A nanobody approaching this site on a bacterial ABM domain-containing protein faced a mixed chemical problem. The surface, largely helical, set greasy methionines among polar and charged side chains, so a binder had to cover hydrophobic carbon while finding partners for the polar groups it took out of water. All structures and binding effects described here were predicted by a model, and none is an experimental finding.

Target sequence: MFGRVGIIKHTGDTDEILKILRSKEDLFQSADGLISVTYIKISDSEFLGLSQWETKQDMENAASLVQEIMSNFMDKIAEPPMFKEGEIGYQFKK

Starting nanobody: QVQLQESGGGSVQAGGSLRLSCVASGSDIRGYLMDWYRQAPGKQRELVAGISSDGRTKYGDFVKGRFTISRDNAKNTVYLQMDSLKPEDTAVYYCAALGTSGSEIIGLYWGHGTQVTVSS

Predicted structure:
């Protein structure tokens, strides 16, 4: 399993952007190898995205998904998002 | 590092047509999402059309089949064909580019805009 985390700083409103992201479930459902997506509101102008993938290749194949998601708030991005990625070393679900 | 230059704006009467061009320099746009946005005085900037790196298109609801986005990767250019223009389409039109490498965003760029004026 492979994971990716990014922090998005923006000039819009986090709650409005998260509402848009919630409306994109069909896109997430169509992404081969996507296991989960989590968004965390950090502030009115900042949120975190975390995605989990079956393989690194599945995540790399998802460029058009990222482009489609970002196109919904591209005019509000304050700076290019910082992303980090790696193999998932441990996950626990109760 | 990517520069975007819009052209093809101008004045036209209602019902007329214009074709906007956005030429990119500094990088190959093959891996880029290319969008057109517009902004009228006193209004928020809004998406007009977008075309992904794999050629999928989307349009703002107000377009209603009147506009067509296309890309020519060999010419490093994206186009917006605007037909059946209305006075409500009067705005500055901006080209924007979102670069990706796999799932990573590598750049976000805006052009300077081109004025479109539609008179009744």
């Amino acid at each position: 399993m492979f994971g990716r985390v990014g922090i998005i700083k923006h000039t819009g409103d986090t709650d409005e952007i998260l509402k848009i992201l919630r409306s994109k479930e069909d896109l997430f459902q169509s992404a081969d190898g996507l296991i989960s997506v989590t968004y965390i509101k950090i502030s009115d102008s900042e949120f975190l995205g975390l995605s989990q993938w079956e393989t690194k290749q599945d995540m790399e194949n998802a460029a058009s998904l990222v482009q489609e998601i970002m196109s919904n708030f591209m005019d509000k991005i304050a700076e290019p998002p910082m992303f980090k990625e790696g193999e998932i070393g441990y996950q626990f679900k109760k | 590092q990517v520069q975007l230059q819009e052209s093809g704006g101008g004045s036209v009467q209602a019902g007329g047509s214009l074709r906007l061009s956005c030429v990119a320099s500094g990088s190959d746009i093959r891996g880029y999402l290319m969008d057109w946005y517009r902004q009228a005085p006193g209004k928020q900037r809004e998406l007009v059309a977008g075309i992904s790196s794999d050629g999928r298109t989307k349009y703002g609801d107000f377009v209603k089949g009147r506009f067509t986005i296309s890309r020519d990767n060999a010419k490093n250019t994206v186009y917006l064909q605007m037909d059946s223009l209305k006075p409500e389409d009067t705005a500055v039109y901006y080209c924007a580019a979102l670069g990706t490498s796999g799932s990573e965003i590598i750049g976000l760029y805006w052009g300077h805009g081109t004025q479109v004026t539609v008179s009744s």

Numbering runs sequentially along each chain, not by an antibody scheme. At the start, all three binding loops (CDR1, CDR2 and CDR3) hydrogen-bonded to target Gln67, while several side chains gathered around target Met70 and Met74. Each round made replacements in the template, meaning the best nanobody so far.

## Round 1: position 52

The first replacement was serine 52 to leucine in CDR2, where the serine only grazed target Gln67. The calculation favored it, and it became the template. Leu52 lay against target Gln67 and Glu68, probably covering the carbon portions of side chains that serine could hardly reach.

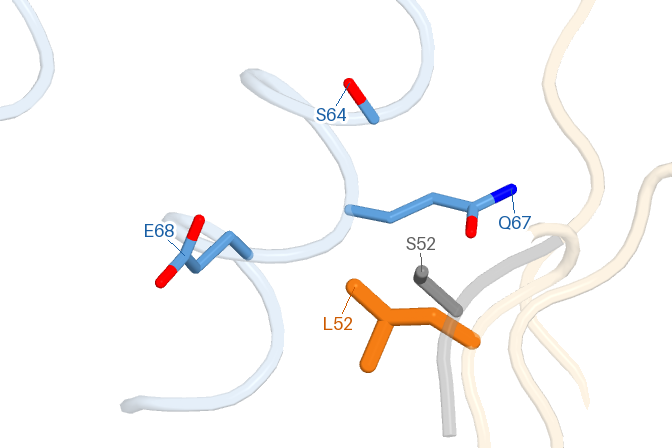
Serine 52 (gray) to leucine (orange), with target Ser64, Gln67 and Glu68 (blue). In every panel, a dashed line is a polar contact in that particular model; the text goes by what most predictions agree on, which may be fewer bonds.

## Round 2: position 33

Leucine 33 to glutamate altered a CDR1 residue resting on target Gln67 and Ser71. The variant ranked far lower. The model could not place it reliably, plausibly because a carboxylate is costly to bury where leucine had fitted.

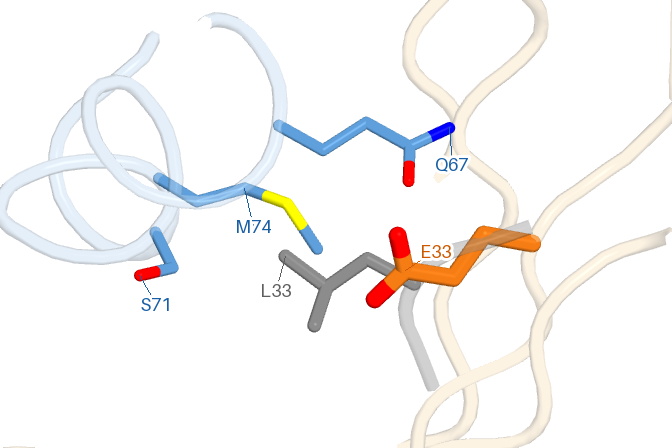
Leucine 33 to glutamate, with target Gln67, Ser71 and Met74.

## Round 3: positions 32, 97 and 108

This round combined tyrosine 32 to arginine, alanine 97 to threonine and leucine 108 to isoleucine. Tyr32 in CDR1 had brushed target Gln67; in CDR3, Ala97 had brushed target Met74, and Leu108 had leaned on target Met74 and Ile77. The set was strongly disfavored by the calculation. No dependable binding geometry emerged, and no single replacement could be blamed.

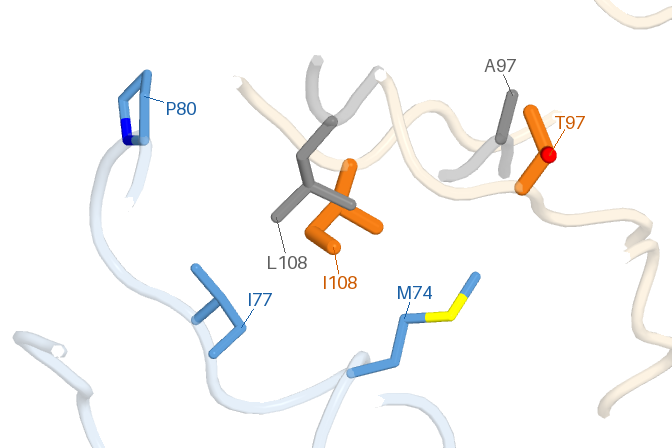
Leucine 108 to isoleucine and alanine 97 to threonine, with target Met74, Ile77 and Pro80.

## Round 4: positions 52, 53 and 98

Leucine 52 to tryptophan and serine 53 to glycine in CDR2 accompanied leucine 98 to serine in CDR3. On the target, Leu52 had covered Gln67 and Glu68, Ser53 had hydrogen-bonded to Gln67, and Leu98 had touched Met70 and Met74. By the model, the variant was far less likely to bind. Its placement was uncertain; added bulk, a missing hydroxyl or lost hydrophobic contact could each have contributed.

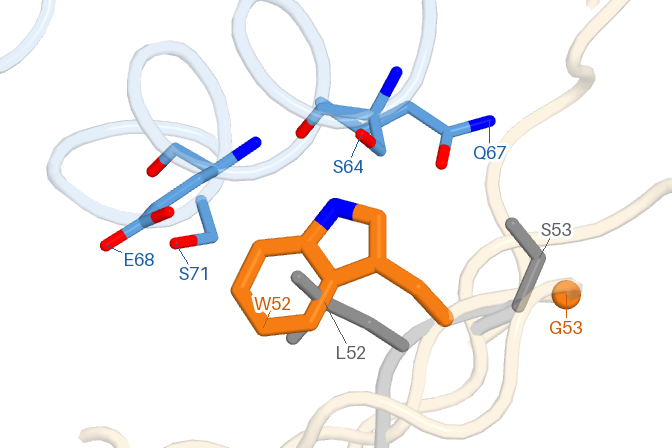
Leucine 52 to tryptophan and serine 53 to glycine, with target Gln67 and Glu68.

## Round 5: positions 32, 96 and 103

Next came tyrosine 32 to valine, alanine 96 to isoleucine and serine 103 to phenylalanine. Tyr32 and Ala96 had scarcely reached target Gln67 and Met74, respectively, whereas Ser103 in CDR3 had hydrogen-bonded to target Arg4 and the Met59 backbone. The combination was predicted to destabilize the complex greatly. Without a trustworthy structure, crowding by the phenyl ring was only one possible cause.

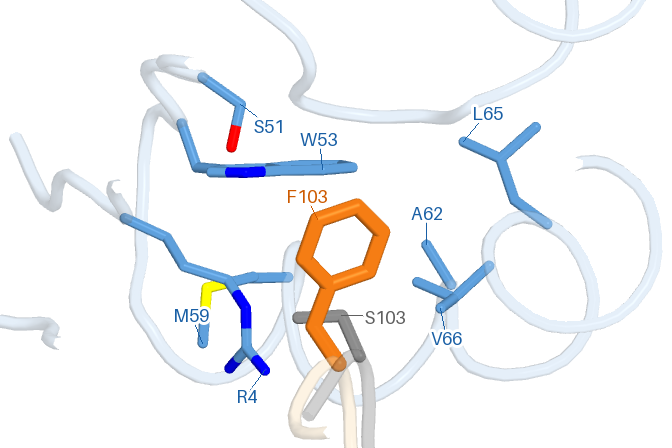
Serine 103 to phenylalanine, with target residues including Arg4, Met59 and Ala62.

## Round 6: positions 33, 56 and 98

The replacements were leucine 33 to tyrosine, arginine 56 to proline and leucine 98 to threonine. Between them, the leucines had contacted target Gln67, Ser71, Met70 and Met74, while Arg56 in CDR2 had formed a salt bridge with target Glu68. This design ranked far below the template. It found no convincing orientation, perhaps because packing and charge pairing were disturbed together.

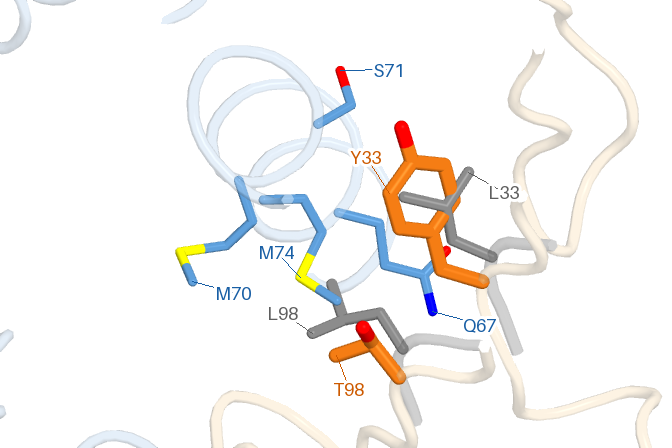
Leucine 33 to tyrosine and leucine 98 to threonine, with target Gln67, Met70, Ser71 and Met74.

## Round 7: position 56

Arginine 56 to lysine changed only that partner of target Glu68. The ranking hardly moved, and the template stayed. Lysine preserved the salt bridge, suggesting that either cation served. A new hydrogen bond from binder Asp54 to target Ser64 brought no evident net gain.

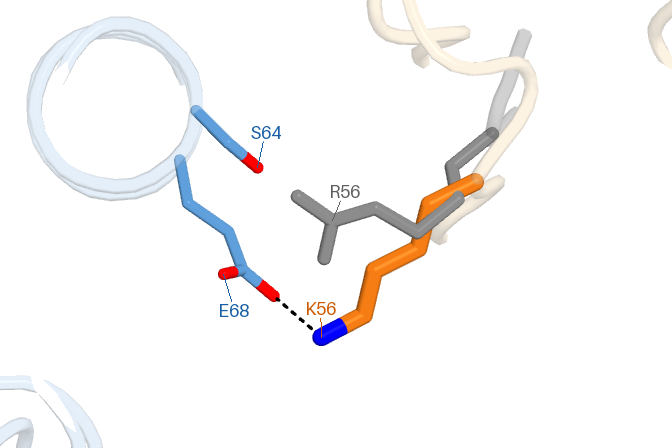
Arginine 56 to lysine, with target Ser64 and Glu68.

## Round 8: position 103

Serine 103 to alanine removed the hydroxyl from a residue hydrogen-bonded to target Arg4 and Met59. The calculation was essentially indifferent, so serine was retained. Alanine kept the backbone hydrogen bond to Arg4 and nestled against both target residues, implying that the hydroxyl was dispensable.

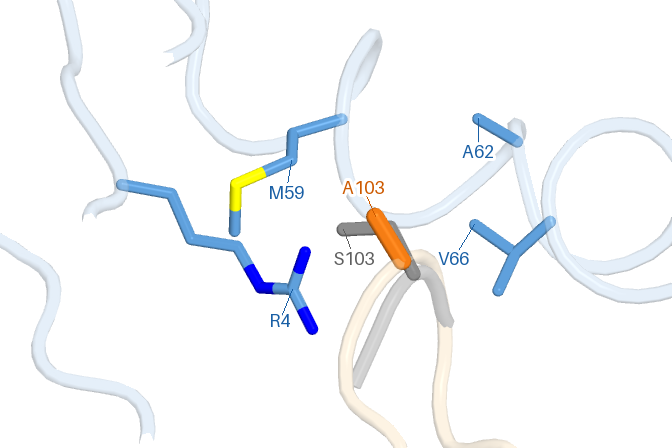
Serine 103 to alanine, with target Arg4, Met59, Ala62 and Val66.

## Round 9: position 103 again

Serine 103 to arginine put a long cation at the same contact with target Arg4 and Met59. It ranked lower. Arginine nevertheless kept the backbone bond and made salt bridges with target Glu60 and Glu85. Since alanine had been tolerated, the cost of accommodating a large charged group may have outweighed those pairings.

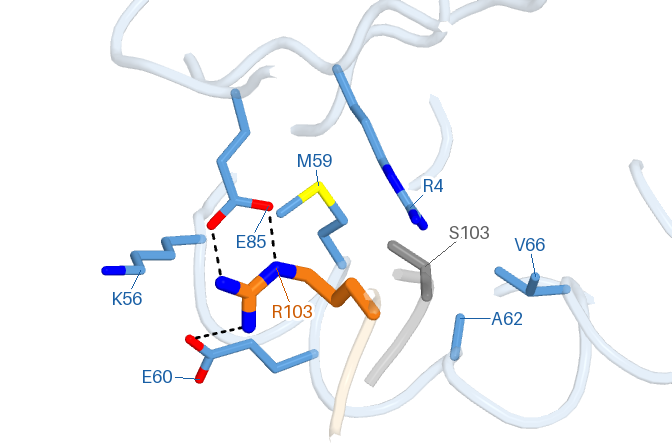
Serine 103 to arginine, with target residues including Arg4, Glu60 and Glu85.

## Round 10: position 53

Serine 53 to threonine added a methyl group where both backbone and side chain had hydrogen-bonded to target Gln67. The model judged binding less likely. No reliable arrangement was found, but branching may have upset a closely fitted polar contact.

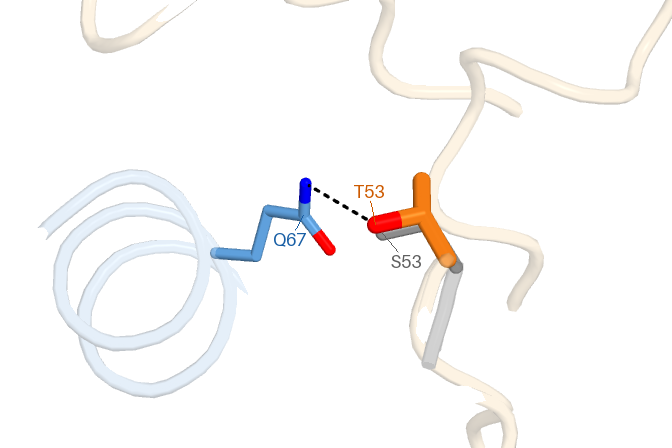
Serine 53 to threonine, with target Gln67.

## Round 11: positions 52, 104 and 106

Leucine 52 to serine came with glutamate 104 to leucine and isoleucine 106 to glycine in CDR3. Leu52 had covered target Gln67 and Glu68, Glu104 had lain against target Arg4 near Glu85, and Ile106 had lacked a steady partner. The calculation disfavored the set and left its geometry unresolved. Reversing round 1 probably contributed, although the other effects could not be separated.

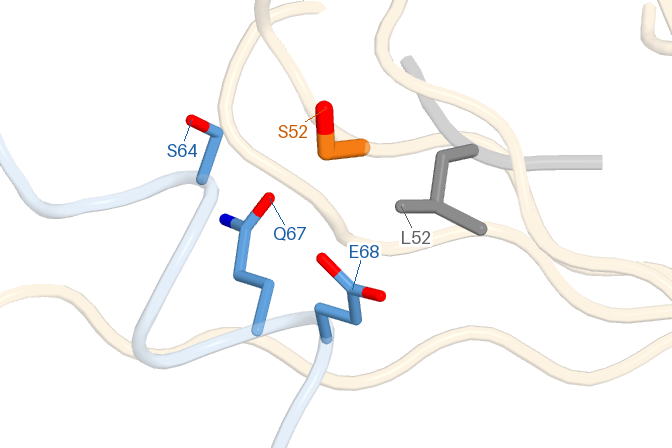
Leucine 52 to serine, with target Ser64, Gln67 and Glu68.

## Round 12: position 104

Glutamate 104 to arginine reversed the charge beside target Arg4 and Glu85. It was predicted to stabilize the complex greatly and was carried into the template. Arg104 formed a salt bridge with target Glu85, apparently turning repulsion into enough attraction to offset the nearby positive charge of target Arg4. Binder Ser103 also gained contact with target Glu60 and Ala62, and binder Asp54 hydrogen-bonded to target Ser64.

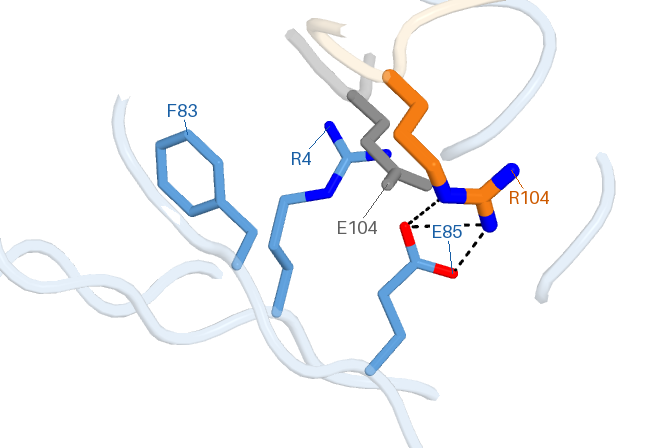
Glutamate 104 to arginine, with target Arg4, Phe83 and Glu85.

## Round 13: positions 35, 56 and 101

Aspartate 35 to alanine, arginine 56 to histidine and serine 101 to glutamate changed one residue in each loop. Asp35 had pressed on target Met74, Arg56 had engaged target Ser64 and Glu68, and Ser101 had made no lasting contact. The variant ranked higher and became the template.

Ala35 only skimmed target Met74, and neither His56 nor Glu101 held a target partner. Binder Lys58 took up a salt bridge with target Glu68, while binder Leu98 and Ile105 lost contact with target Met74 and Pro81, respectively. Removing a carboxylate from beside methionine may have helped, but the contacts did not settle the cause.

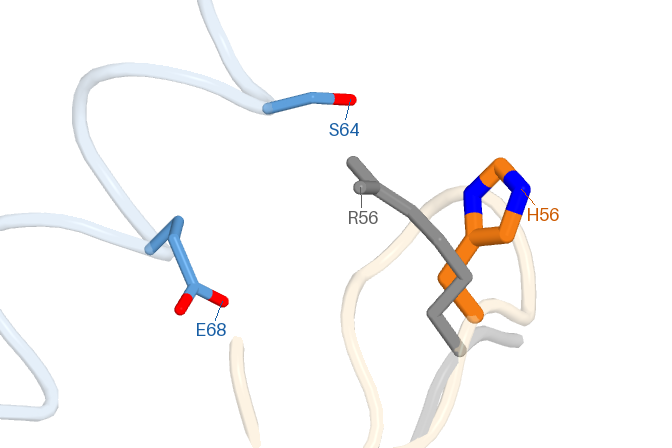
Arginine 56 to histidine, with target Ser64 and Glu68.

## Round 14: positions 53, 100 and 103

Serine 53 to aspartate joined threonine 100 to serine and serine 103 to aspartate. Ser53 and CDR3's Thr100 had hydrogen-bonded to target Gln67, and Ser103 to target Arg4, Met59 and Glu60. Binding became far less likely, by the model. No credible complex emerged, possibly because the new carboxylates suited neither snug polar site.

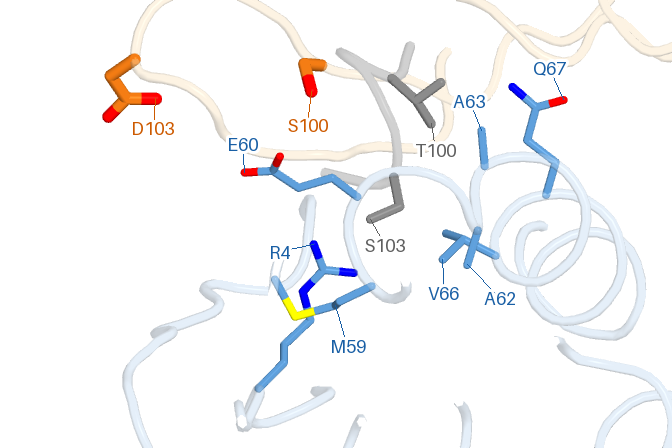
Serine 103 to aspartate and threonine 100 to serine, overlaid on the template's pose, with target residues including Arg4, Glu60 and Gln67.

## Round 15: position 105

Isoleucine 105 to valine shortened a CDR3 side chain seated on target Val66 and Met70. The variant ranked about level, and isoleucine stayed. Valine touched target Met70 and Phe83, and binder Leu98 regained target Met74, suggesting that this patch could accommodate either side chain.

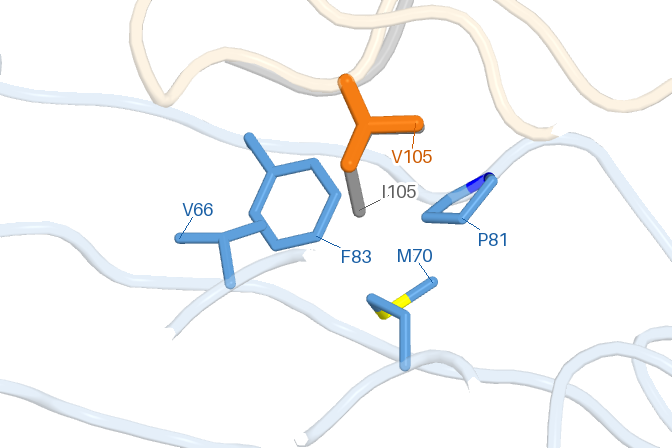
Isoleucine 105 to valine, with target Val66, Met70, Pro81 and Phe83.

## Round 16: position 98

Leucine 98 to phenylalanine enlarged a residue lying on target Met70. The calculation strongly disfavored it. The ring reached target Val66, Gln67 and Met70, but binder Ser103 traded its hydrogen bonds to the target backbone for others with target Glu60 and Glu85. The extra bulk may have displaced CDR3.

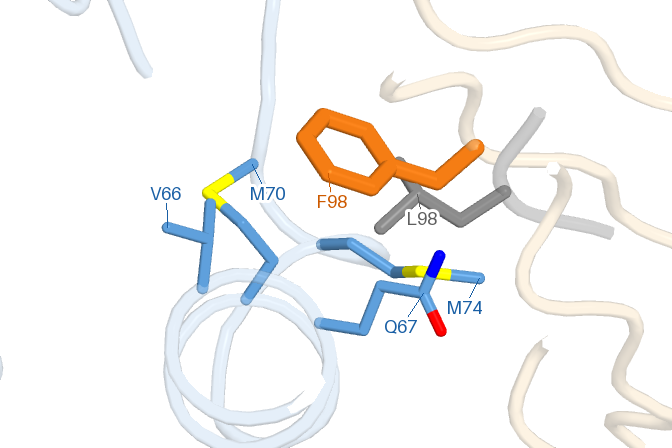
Leucine 98 to phenylalanine, with target Val66, Gln67, Met70 and Met74.

## Round 17: position 57

Threonine 57 to isoleucine altered a CDR2 residue with no consistent target contact. Predicted stability was about unchanged, and the template was kept. Isoleucine found no partner either, which probably explained the indifference.

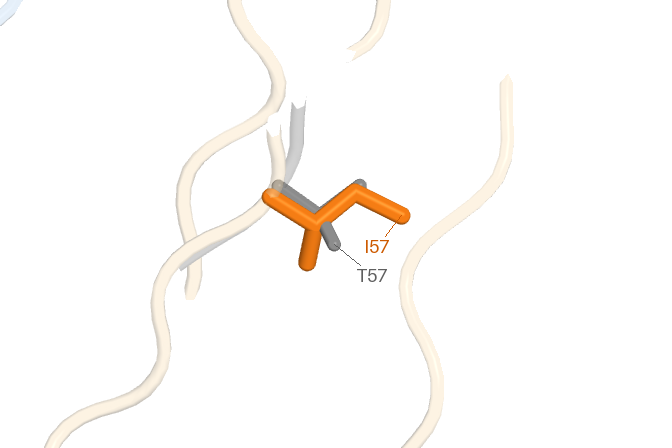
Threonine 57 to isoleucine, with no target residue near enough to draw.

## What the predictions favored

The best design came from round 13 and ranked far higher than the start, with moderate confidence in its predicted interface. It carried the new residues Ala35, Leu52, His56, Glu101 and Arg104.

Final nanobody: QVQLQESGGGSVQAGGSLRLSCVASGSDIRGYLMAWYRQAPGKQRELVAGILSDGHTKYGDFVKGRFTISRDNAKNTVYLQMDSLKPEDTAVYYCAALGTEGSRIIGLYWGHGTQVTVSS

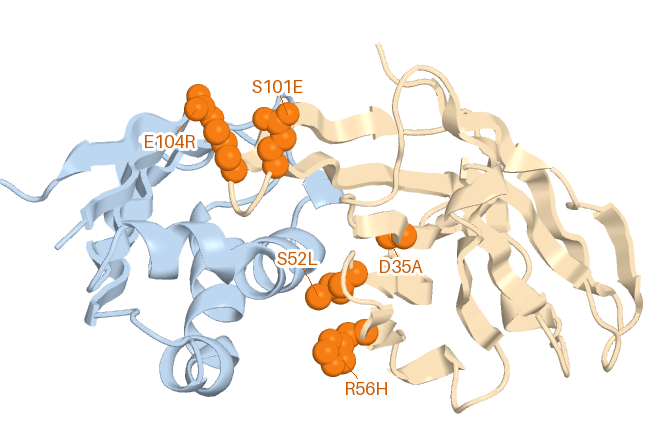
The final complex, with the target pale blue, the binder pale orange and side chains differing from the start as orange spheres.

The predictions favored surrounding target Gln67 with hydrogen bonds from binder Ser53, Thr100 and the Gly31 backbone, flanked by leucines at 33 and 52. They also favored aliphatic side chains at binder positions 98, 105 and 108 over the patch around target Met70 and Met74. In the final model, binder Lys58 paired with target Glu68, and framework residues Tyr37 and Trp110 met target Asp75.

Binder position 103 did best with a small residue, serine or alanine. At 104, arginine was much preferred to glutamate, although its salt bridge was not among the final model's steady contacts. The calculation argued against glutamate at 33, threonine at 53, phenylalanine at 98 and arginine at 103, even where the larger residue made new contacts.